User: The target is an archaeal HTH iclR-type domain-containing protein.

Target sequence: MHKAKKADEEKIKAIKKALKSRPDGLWIRELARASGLDKSTVSRYMSSYLASETQQEFLGRNKIIRLK

Starting antibody Fv, with heavy (HC) and light (LC) chains each numbered sequentially: VH: EVQLQESGTELVKPGASVKISCKASGYTFTDFSMHWVKQRPEQGLEWIGYIWTSDGDTKYNEKFKVKATLTADQSSSTAYMQLNSLTSEDSAVYFCKRPVSPGSKKDYWGQGTTLTVSS VL: DIELTQSPSSLSASLGGKVTITCKASQDISIFLGWYQHKPGKGPRLLIHYTSGSIPGIPSRFRGSGSGRDYSFSISNLEGGDIATYYCLQGHNGYTFGGGTKLEIK

Structure prediction before any mutation:
Amino acid sequence: MHKAKKADEEKIKAIKKALKSRPDGLWIRELARASGLDKSTVSRYMSSYLASETQQEFLGRNKIIRLK
Amino acid sequence: EVQLQESGTELVKPGASVKISCKASGYTFTDFSMHWVKQRPEQGLEWIGYIWTSDGDTKYNEKFKVKATLTADQSSSTAYMQLNSLTSEDSAVYFCKRPVSPGSKKDYWGQGTTLTVSS
Amino acid sequence: DIELTQSPSSLSASLGGKVTITCKASQDISIFLGWYQHKPGKGPRLLIHYTSGSIPGIPSRFRGSGSGRDYSFSISNLEGGDIATYYCLQGHNGYTFGGGTKLEIK
Repeated sequence: MHKAKKADEEKIKAIKKALKSRPDGLWIRELARASGLDKSTVSRYMSSYLASETQQEFLGRNKIIRLK
Repeated sequence: EVQLQESGTELVKPGASVKISCKASGYTFTDFSMHWVKQRPEQGLEWIGYIWTSDGDTKYNEKFKVKATLTADQSSSTAYMQLNSLTSEDSAVYFCKRPVSPGSKKDYWGQGTTLTVSS
Repeated sequence: DIELTQSPSSLSASLGGKVTITCKASQDISIFLGWYQHKPGKGPRLLIHYTSGSIPGIPSRFRGSGSGRDYSFSISNLEGGDIATYYCLQGHNGYTFGGGTKLEIK
């Protein structure tokens, strides 16, 4: 069980860097692109590891994400 | 209630520096970036930059990158903007601004600081 | 930097009427655009967030729309209290205000 925390921290750093560059937020697809992660991974992180640190808002059927 | 209280009106000489403060209350200071905006009657509103108050990261409008320096003091919940090498072009009203919160859907603005640079 | 071209620079309209203000961005800003009202002696007031998003406490007669590079803002049933300068603001990459529209009511 030696890989999870380092890999998670690198993914978290990439996602947070993208979010910090856009204080008004990003579409979830833009966040995936900017972080270099696929959309399903970003979605999972938004509902788990980063849920308490982010705001997520639907505009129509698409989701906007920003840092708290 | 969220409040942003700016420092008072300043009258300064050309070439001097000034440091404008913006004290925040009614919310967790480190949860939001703080933005600064310049207002002149003929030029309207201009965005200067923002600072992430949690770690000091900044982004500036290129026009203001040399003119302005943004800092934040977490212990006093206060954001600062220093303006250097003042000229008459720097005479303006300066606002601090906190971005929209998800719950209230409202942003918050300071009352404005009037800076007058005169010889 | 993203430029915003706001039109017109000034408007004159009648009580009860409707006005429309436009903002054109130099590149796609993906709906990250807001509309502000600014009156002398007061700080700017946010009217519309994310192009068309309503703000609690703001009358529904203030409306926004648009996508891509092209955005519109309208005020219907104009009241004397609507005399102000209006600005668009993009937050897609950095931040840029439009040049403003001064509204007068005759």

All structures and binding effects here are computed rather than measured.

What does HC W52E with LC Y95N do?

Advisor: The pair is predicted to destabilize the complex greatly. HC W52 lay against target K20, P23 and L67, and LC Y95 against target P23 and D24. No reliable pose emerges, perhaps because smaller polar residues cannot replace those rings.

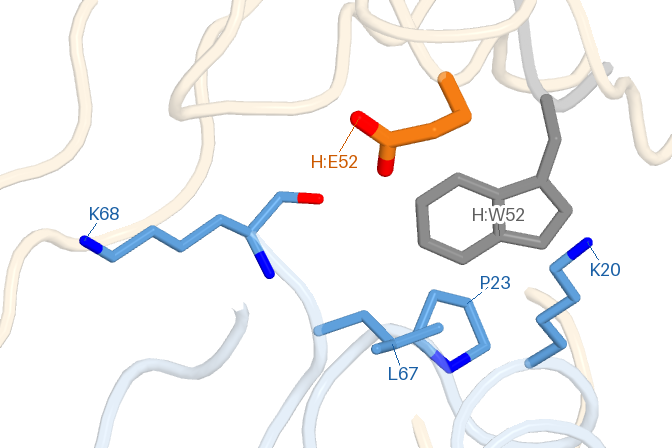
HC W52E near target K20, P23 and L67, with the old side chain gray, the new orange and target residues blue. In every panel, a dashed line is a polar contact in that particular model; only those that persist from model to model count as bonds in the text.

User: What about HC D31N with LC F32I?

Advisor: This ranks far lower, with no dependable pose. HC D31 only grazed target K68, whereas LC F32 covered target D24 through W27 and I64. Losing that ring is the likelier cause, though the mutations aren't separated.

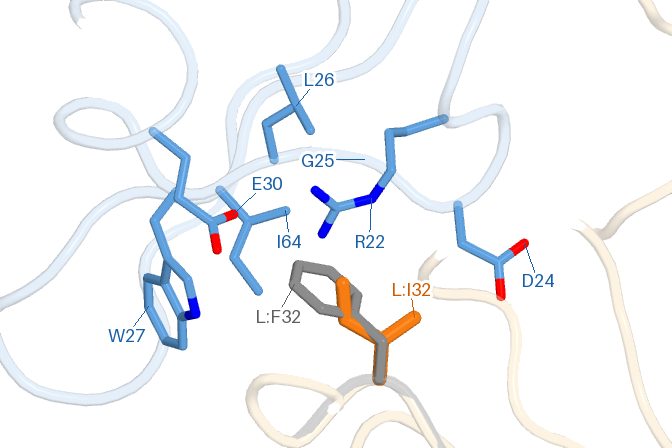
LC F32I overlaid on the earlier pose, near target G25, W27 and I64.

User: And HC Y50D?

Advisor: It is computed to be highly unfavorable. The tyrosine rested on target P23 and hydrogen-bonded to the target K20 backbone. The new pose is uncertain, but a short, charged aspartate seems a poor partner for proline's nonpolar ring.

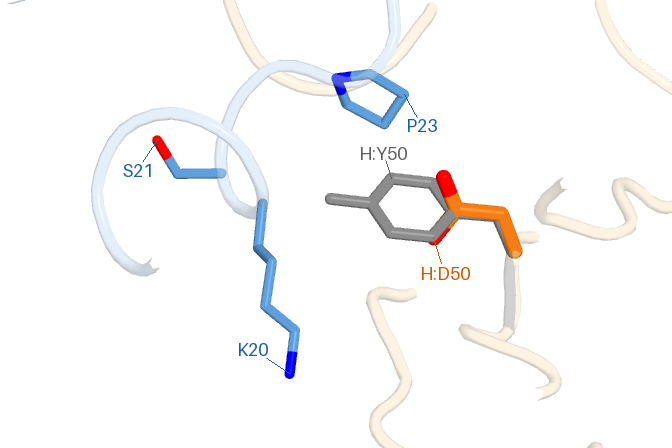
HC Y50D overlaid on the earlier pose, near target K20, S21 and P23.

User: How does HC P102L with LC H92Y fare?

Advisor: It ranks far higher and becomes the baseline. HC P102 touched only target Q55; leucine extends to Q56 and R66 and supplies a backbone hydrogen bond to Q55, plausibly through the amide hydrogen proline lacks. LC Y92 keeps the packing and backbone bond with target R22, trading a side-chain bond to R22 for one to target E30. Either mutation could drive the gain.

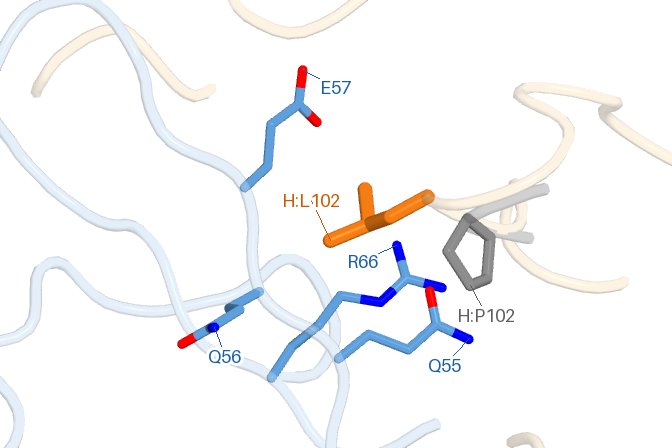
HC P102L near target Q55, Q56 and R66.

User: What happens with LC Y95R?

Advisor: It is predicted to be deleterious. Arginine still touches target P23 and forms a salt bridge with target D24, but loses tyrosine's packing and backbone bond there. LC Y92 also releases target E30. Charge pairing apparently cannot compensate.

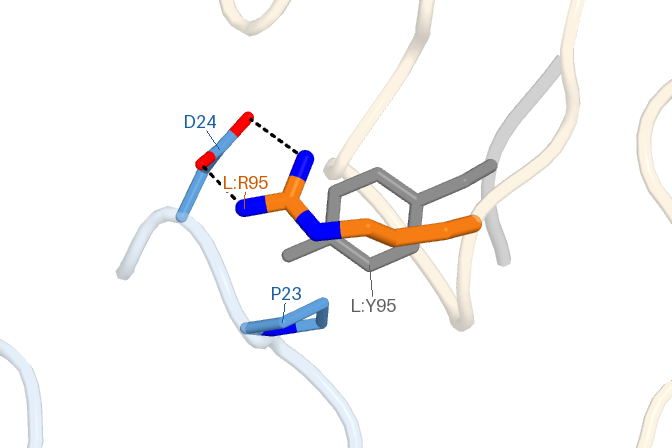
LC Y95R beside target P23 and D24.

User: And HC S33L with LC F32Y?

Advisor: This variant is expected to be a weaker binder. HC L33 gains packing on target P23. LC Y32 hydrogen-bonds to target E30 and the G25 backbone but leaves L26 and W27, so the new bonds may cost more valuable nonpolar contact.

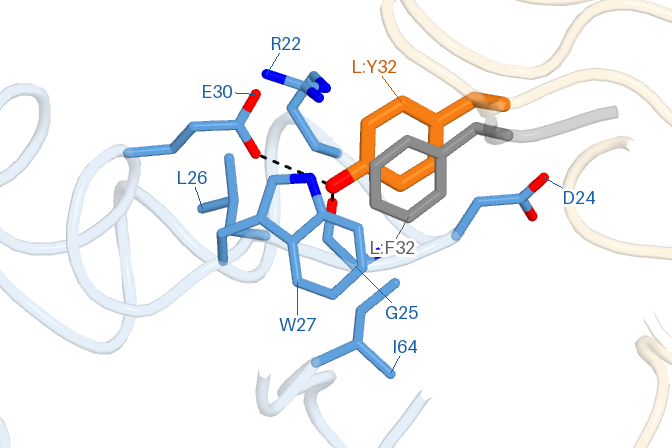
LC F32Y near target G25, L26, W27 and E30.

User: What of LC Y50L/Y92R?

Advisor: These mutations are predicted to destabilize the complex substantially. LC L50 retains target L59 and I64 but loses E57 and the bond to the D24 backbone. LC R92 pairs with target E30 yet sits near target R22, where like charges may repel.

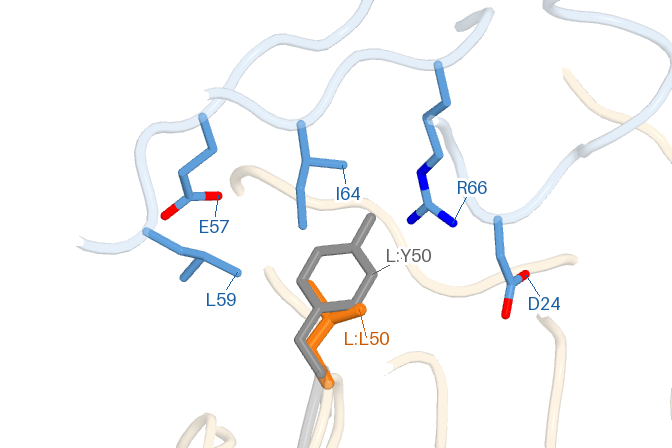
LC Y50L near target D24, E57, L59 and I64.

User: How about LC I31M/Y50R?

Advisor: It ranks much lower. LC I31 lay against target W27 and L59, while methionine finds no lasting contact. In a shifted pose, LC R50 leaves target D24, E57, L59 and I64 for G25, W27 and a salt bridge with E30. Abandoning that partly hydrophobic patch probably hurts.

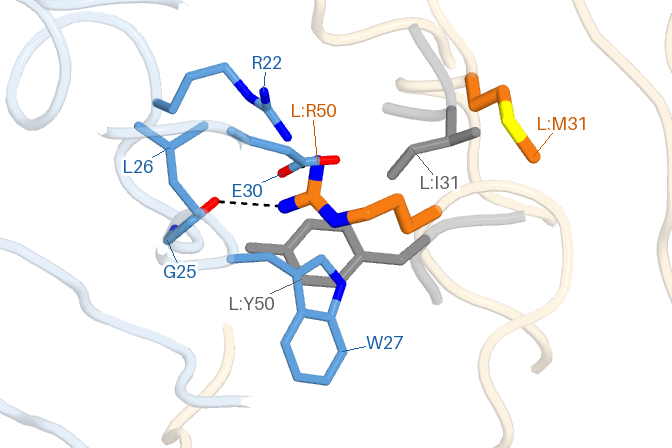
LC I31M/Y50R near target G25, W27 and E30, with the old binder overlaid on the new pose.

User: What does HC F32Y with LC Y92G give?

Advisor: The combination is computed to be strongly unfavorable. HC Y32 stays against target K68 and adds a bond to target Q55. LC G92 keeps its backbone bond to target R22, but the side chain that packed there and reached target E30 is gone, the likelier problem.

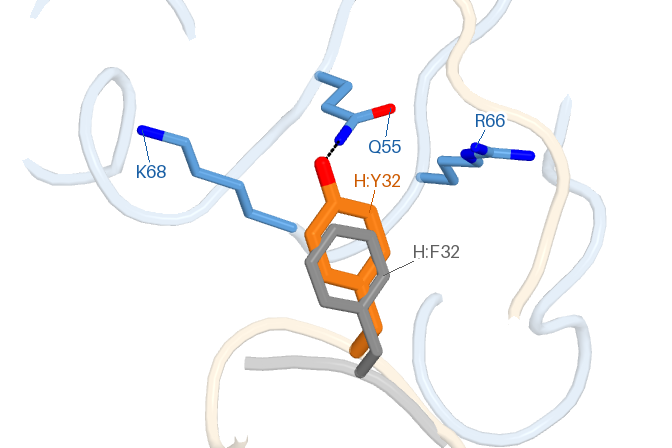
HC F32Y near target Q55, R66 and K68.

User: And HC P99Y/L102H?

Advisor: The pair ranks lower. HC P99 scarcely reached target R66, whereas tyrosine contacts P23, D24 and R66. HC H102 adds a bond to target Q55 but gives up Q56 and R66, which may outweigh the gains.

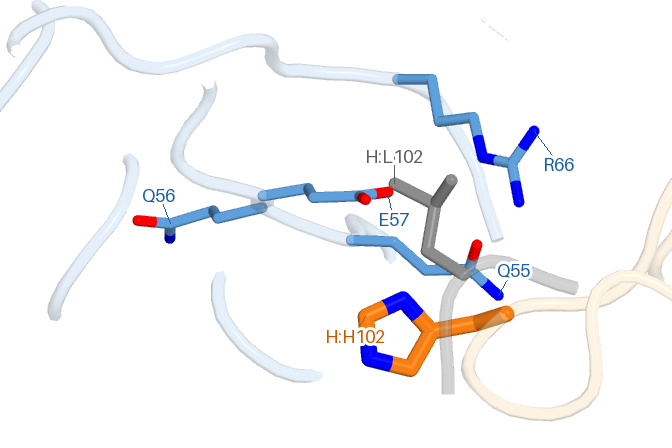
HC L102H near target Q55, Q56 and R66.

User: What about HC L102A?

Advisor: Alanine is predicted to be deleterious. Its packing and backbone bond with target Q55 survive, but it cannot reach Q56 or R66. This single mutation suggests that leucine's nonpolar bulk contributes beyond the backbone bond.

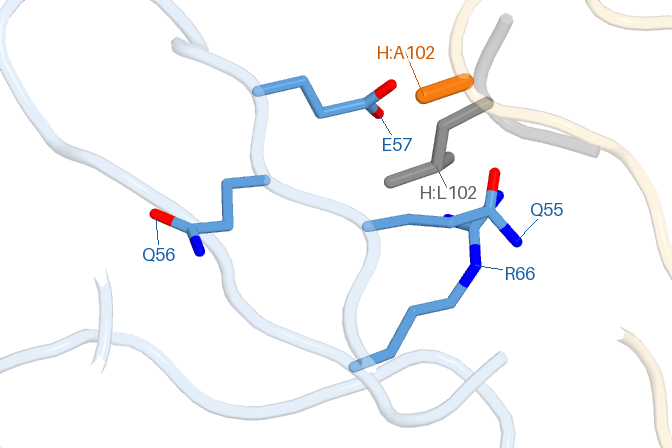
HC L102A near target Q55, Q56 and R66.

User: How does HC W52Y with LC G91Y compare?

Advisor: It is expected to be a weaker binder. HC Y52 preserves the contacts with target K20 and P23 but misses L67, which tryptophan's larger ring reached. LC Y91 packs against target D24, which glycine only brushed. Either the lost reach or the added bulk could be responsible.

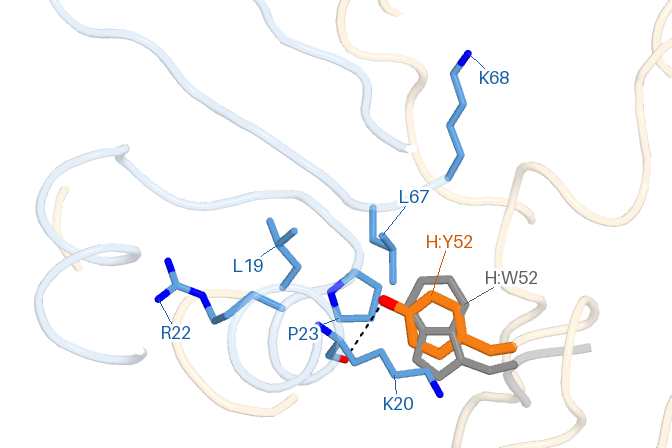
HC W52Y near target K20, P23 and L67.

User: And HC D31G with LC Y95D?

Advisor: A large destabilization of the complex is predicted. HC G31 all but loses the baseline's contact with target K68. LC D95 holds neither target P23 nor D24, plausibly because it is short and shares D24's negative charge.

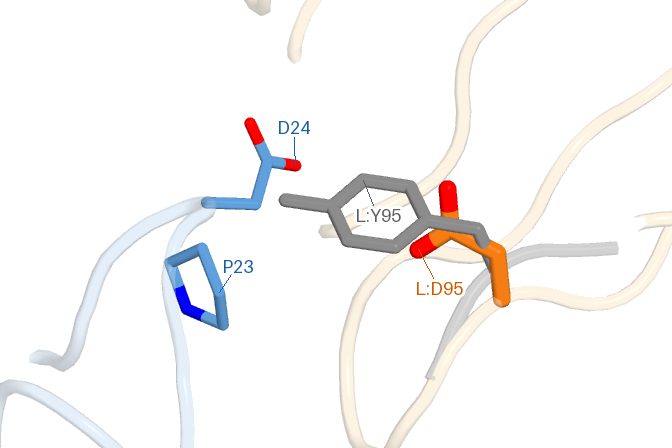
LC Y95D near target P23 and D24.

User: What does LC G91S do?

Advisor: It is predicted to be beneficial and becomes the baseline. Glycine hardly met the target, while serine packs against target D24 and hydrogen-bonds to it. Framework residue LC H49 also gains a bond to D24, though LC Y95 stops packing there. A small hydroxyl appears well matched to this carboxylate.

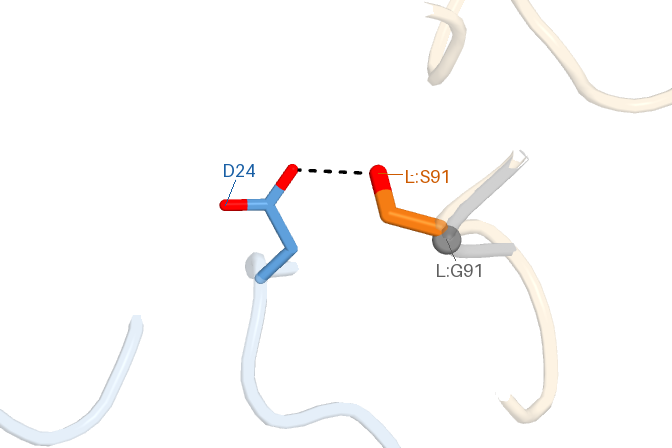
LC G91S beside target D24.

User: What about LC S91Y/Y92N?

Advisor: This ranks far below the baseline. LC Y91 still touches target D24, but the bonds from LC S91 and LC H49 disappear. LC N92 hydrogen-bonds to target R22 while losing the packing there and the link to target E30. Both changes plausibly contribute.

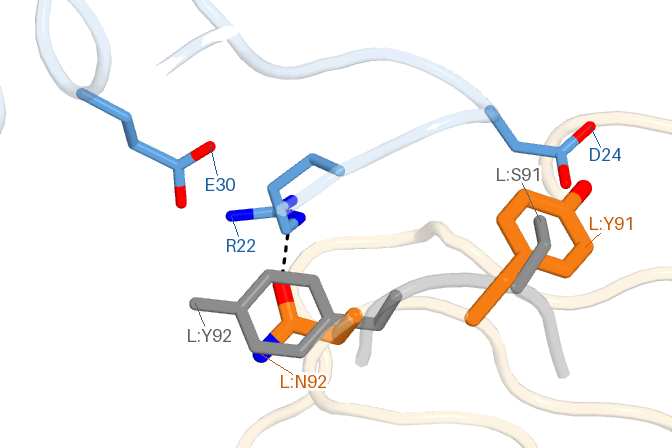
LC S91Y/Y92N near target R22, D24 and E30.

User: And HC V100F/K105R?

Advisor: The result is computed to be unfavorable. HC F100 keeps the backbone bond to target R66, and HC R105 the salt bridge with target E57, so their own contacts don't explain it. The cost may be indirect, as LC H49 loses target D24 and LC Y50 loses target E57.

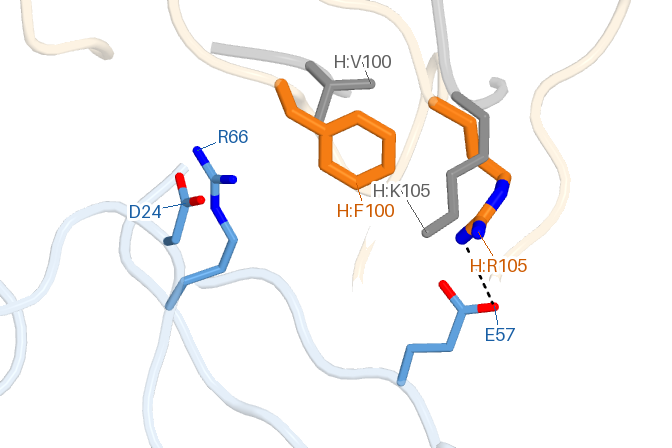
HC V100F/K105R near target D24, E57 and R66.

User: How does HC W52V with LC Y95F fare?

Advisor: It is expected to be a much weaker binder. HC V52 loses hold of target K20, P23 and L67, presumably being too short. LC F95 packs on target P23 and D24 but lacks the hydroxyl that bonded to the D24 backbone.

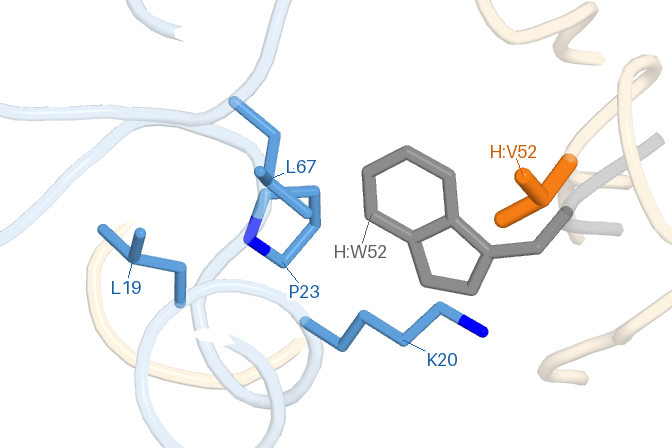
HC W52V near target K20, P23 and L67.

User: What about HC T53P/G103K?

Advisor: It is predicted to be roughly neutral, and the baseline stays. HC position 53 has no stable target contact before or after, and HC position 103 only skims target Q55 either way, which may explain the tolerance.

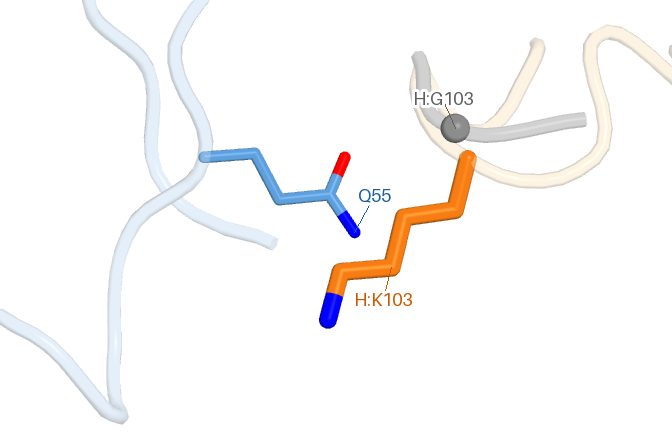
HC G103K near target Q55.

User: Which design is best overall, and what does this target want?

Advisor: The best carries HC P102L and LC G91S/H92Y. It ranks far above the start, with a confidently predicted interface.

Final sequence: VH: EVQLQESGTELVKPGASVKISCKASGYTFTDFSMHWVKQRPEQGLEWIGYIWTSDGDTKYNEKFKVKATLTADQSSSTAYMQLNSLTSEDSAVYFCKRPVSLGSKKDYWGQGTTLTVSS VL: DIELTQSPSSLSASLGGKVTITCKASQDISIFLGWYQHKPGKGPRLLIHYTSGSIPGIPSRFRGSGSGRDYSFSISNLEGGDIATYYCLQSYNGYTFGGGTKLEIK

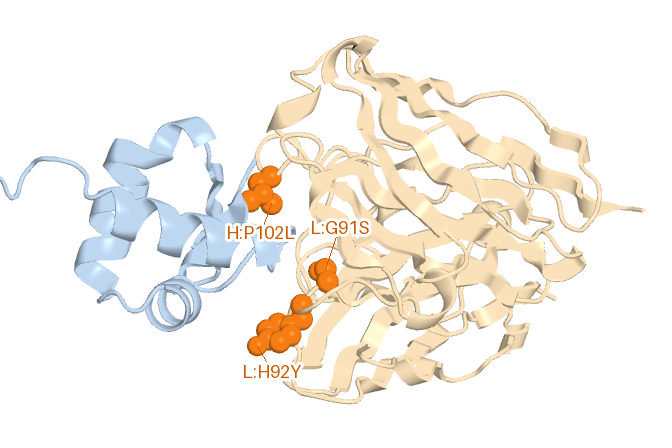
The final complex, with the target pale blue, the binder pale orange and side chains differing from the start as orange spheres.

The predictions favor aromatic rings around the target's K20 to W27 stretch: HC W52 against K20, P23 and L67, HC Y50 and LC Y95 against P23, and LC F32 against G25, L26, W27 and I64. LC Y50 spans target D24 to I64, with LC I31 alongside on W27 and L59. Much of this evidence comes from paired mutations, so individual contributions remain uncertain.

They also favor a small hydroxyl at LC 91 for target D24, tyrosine at LC 92 linking target R22 and E30, and leucine at HC 102 across target Q55, Q56 and R66. Salt bridges persist from HC D55 and HC D57 to target K20, and from HC K105 to target E57, though no trial removes them.

The predictions argue against shrinking the contact rings, replacing them with charged residues, putting a bulky ring at LC 91, or trading established packing for an extra hydrogen bond or salt bridge.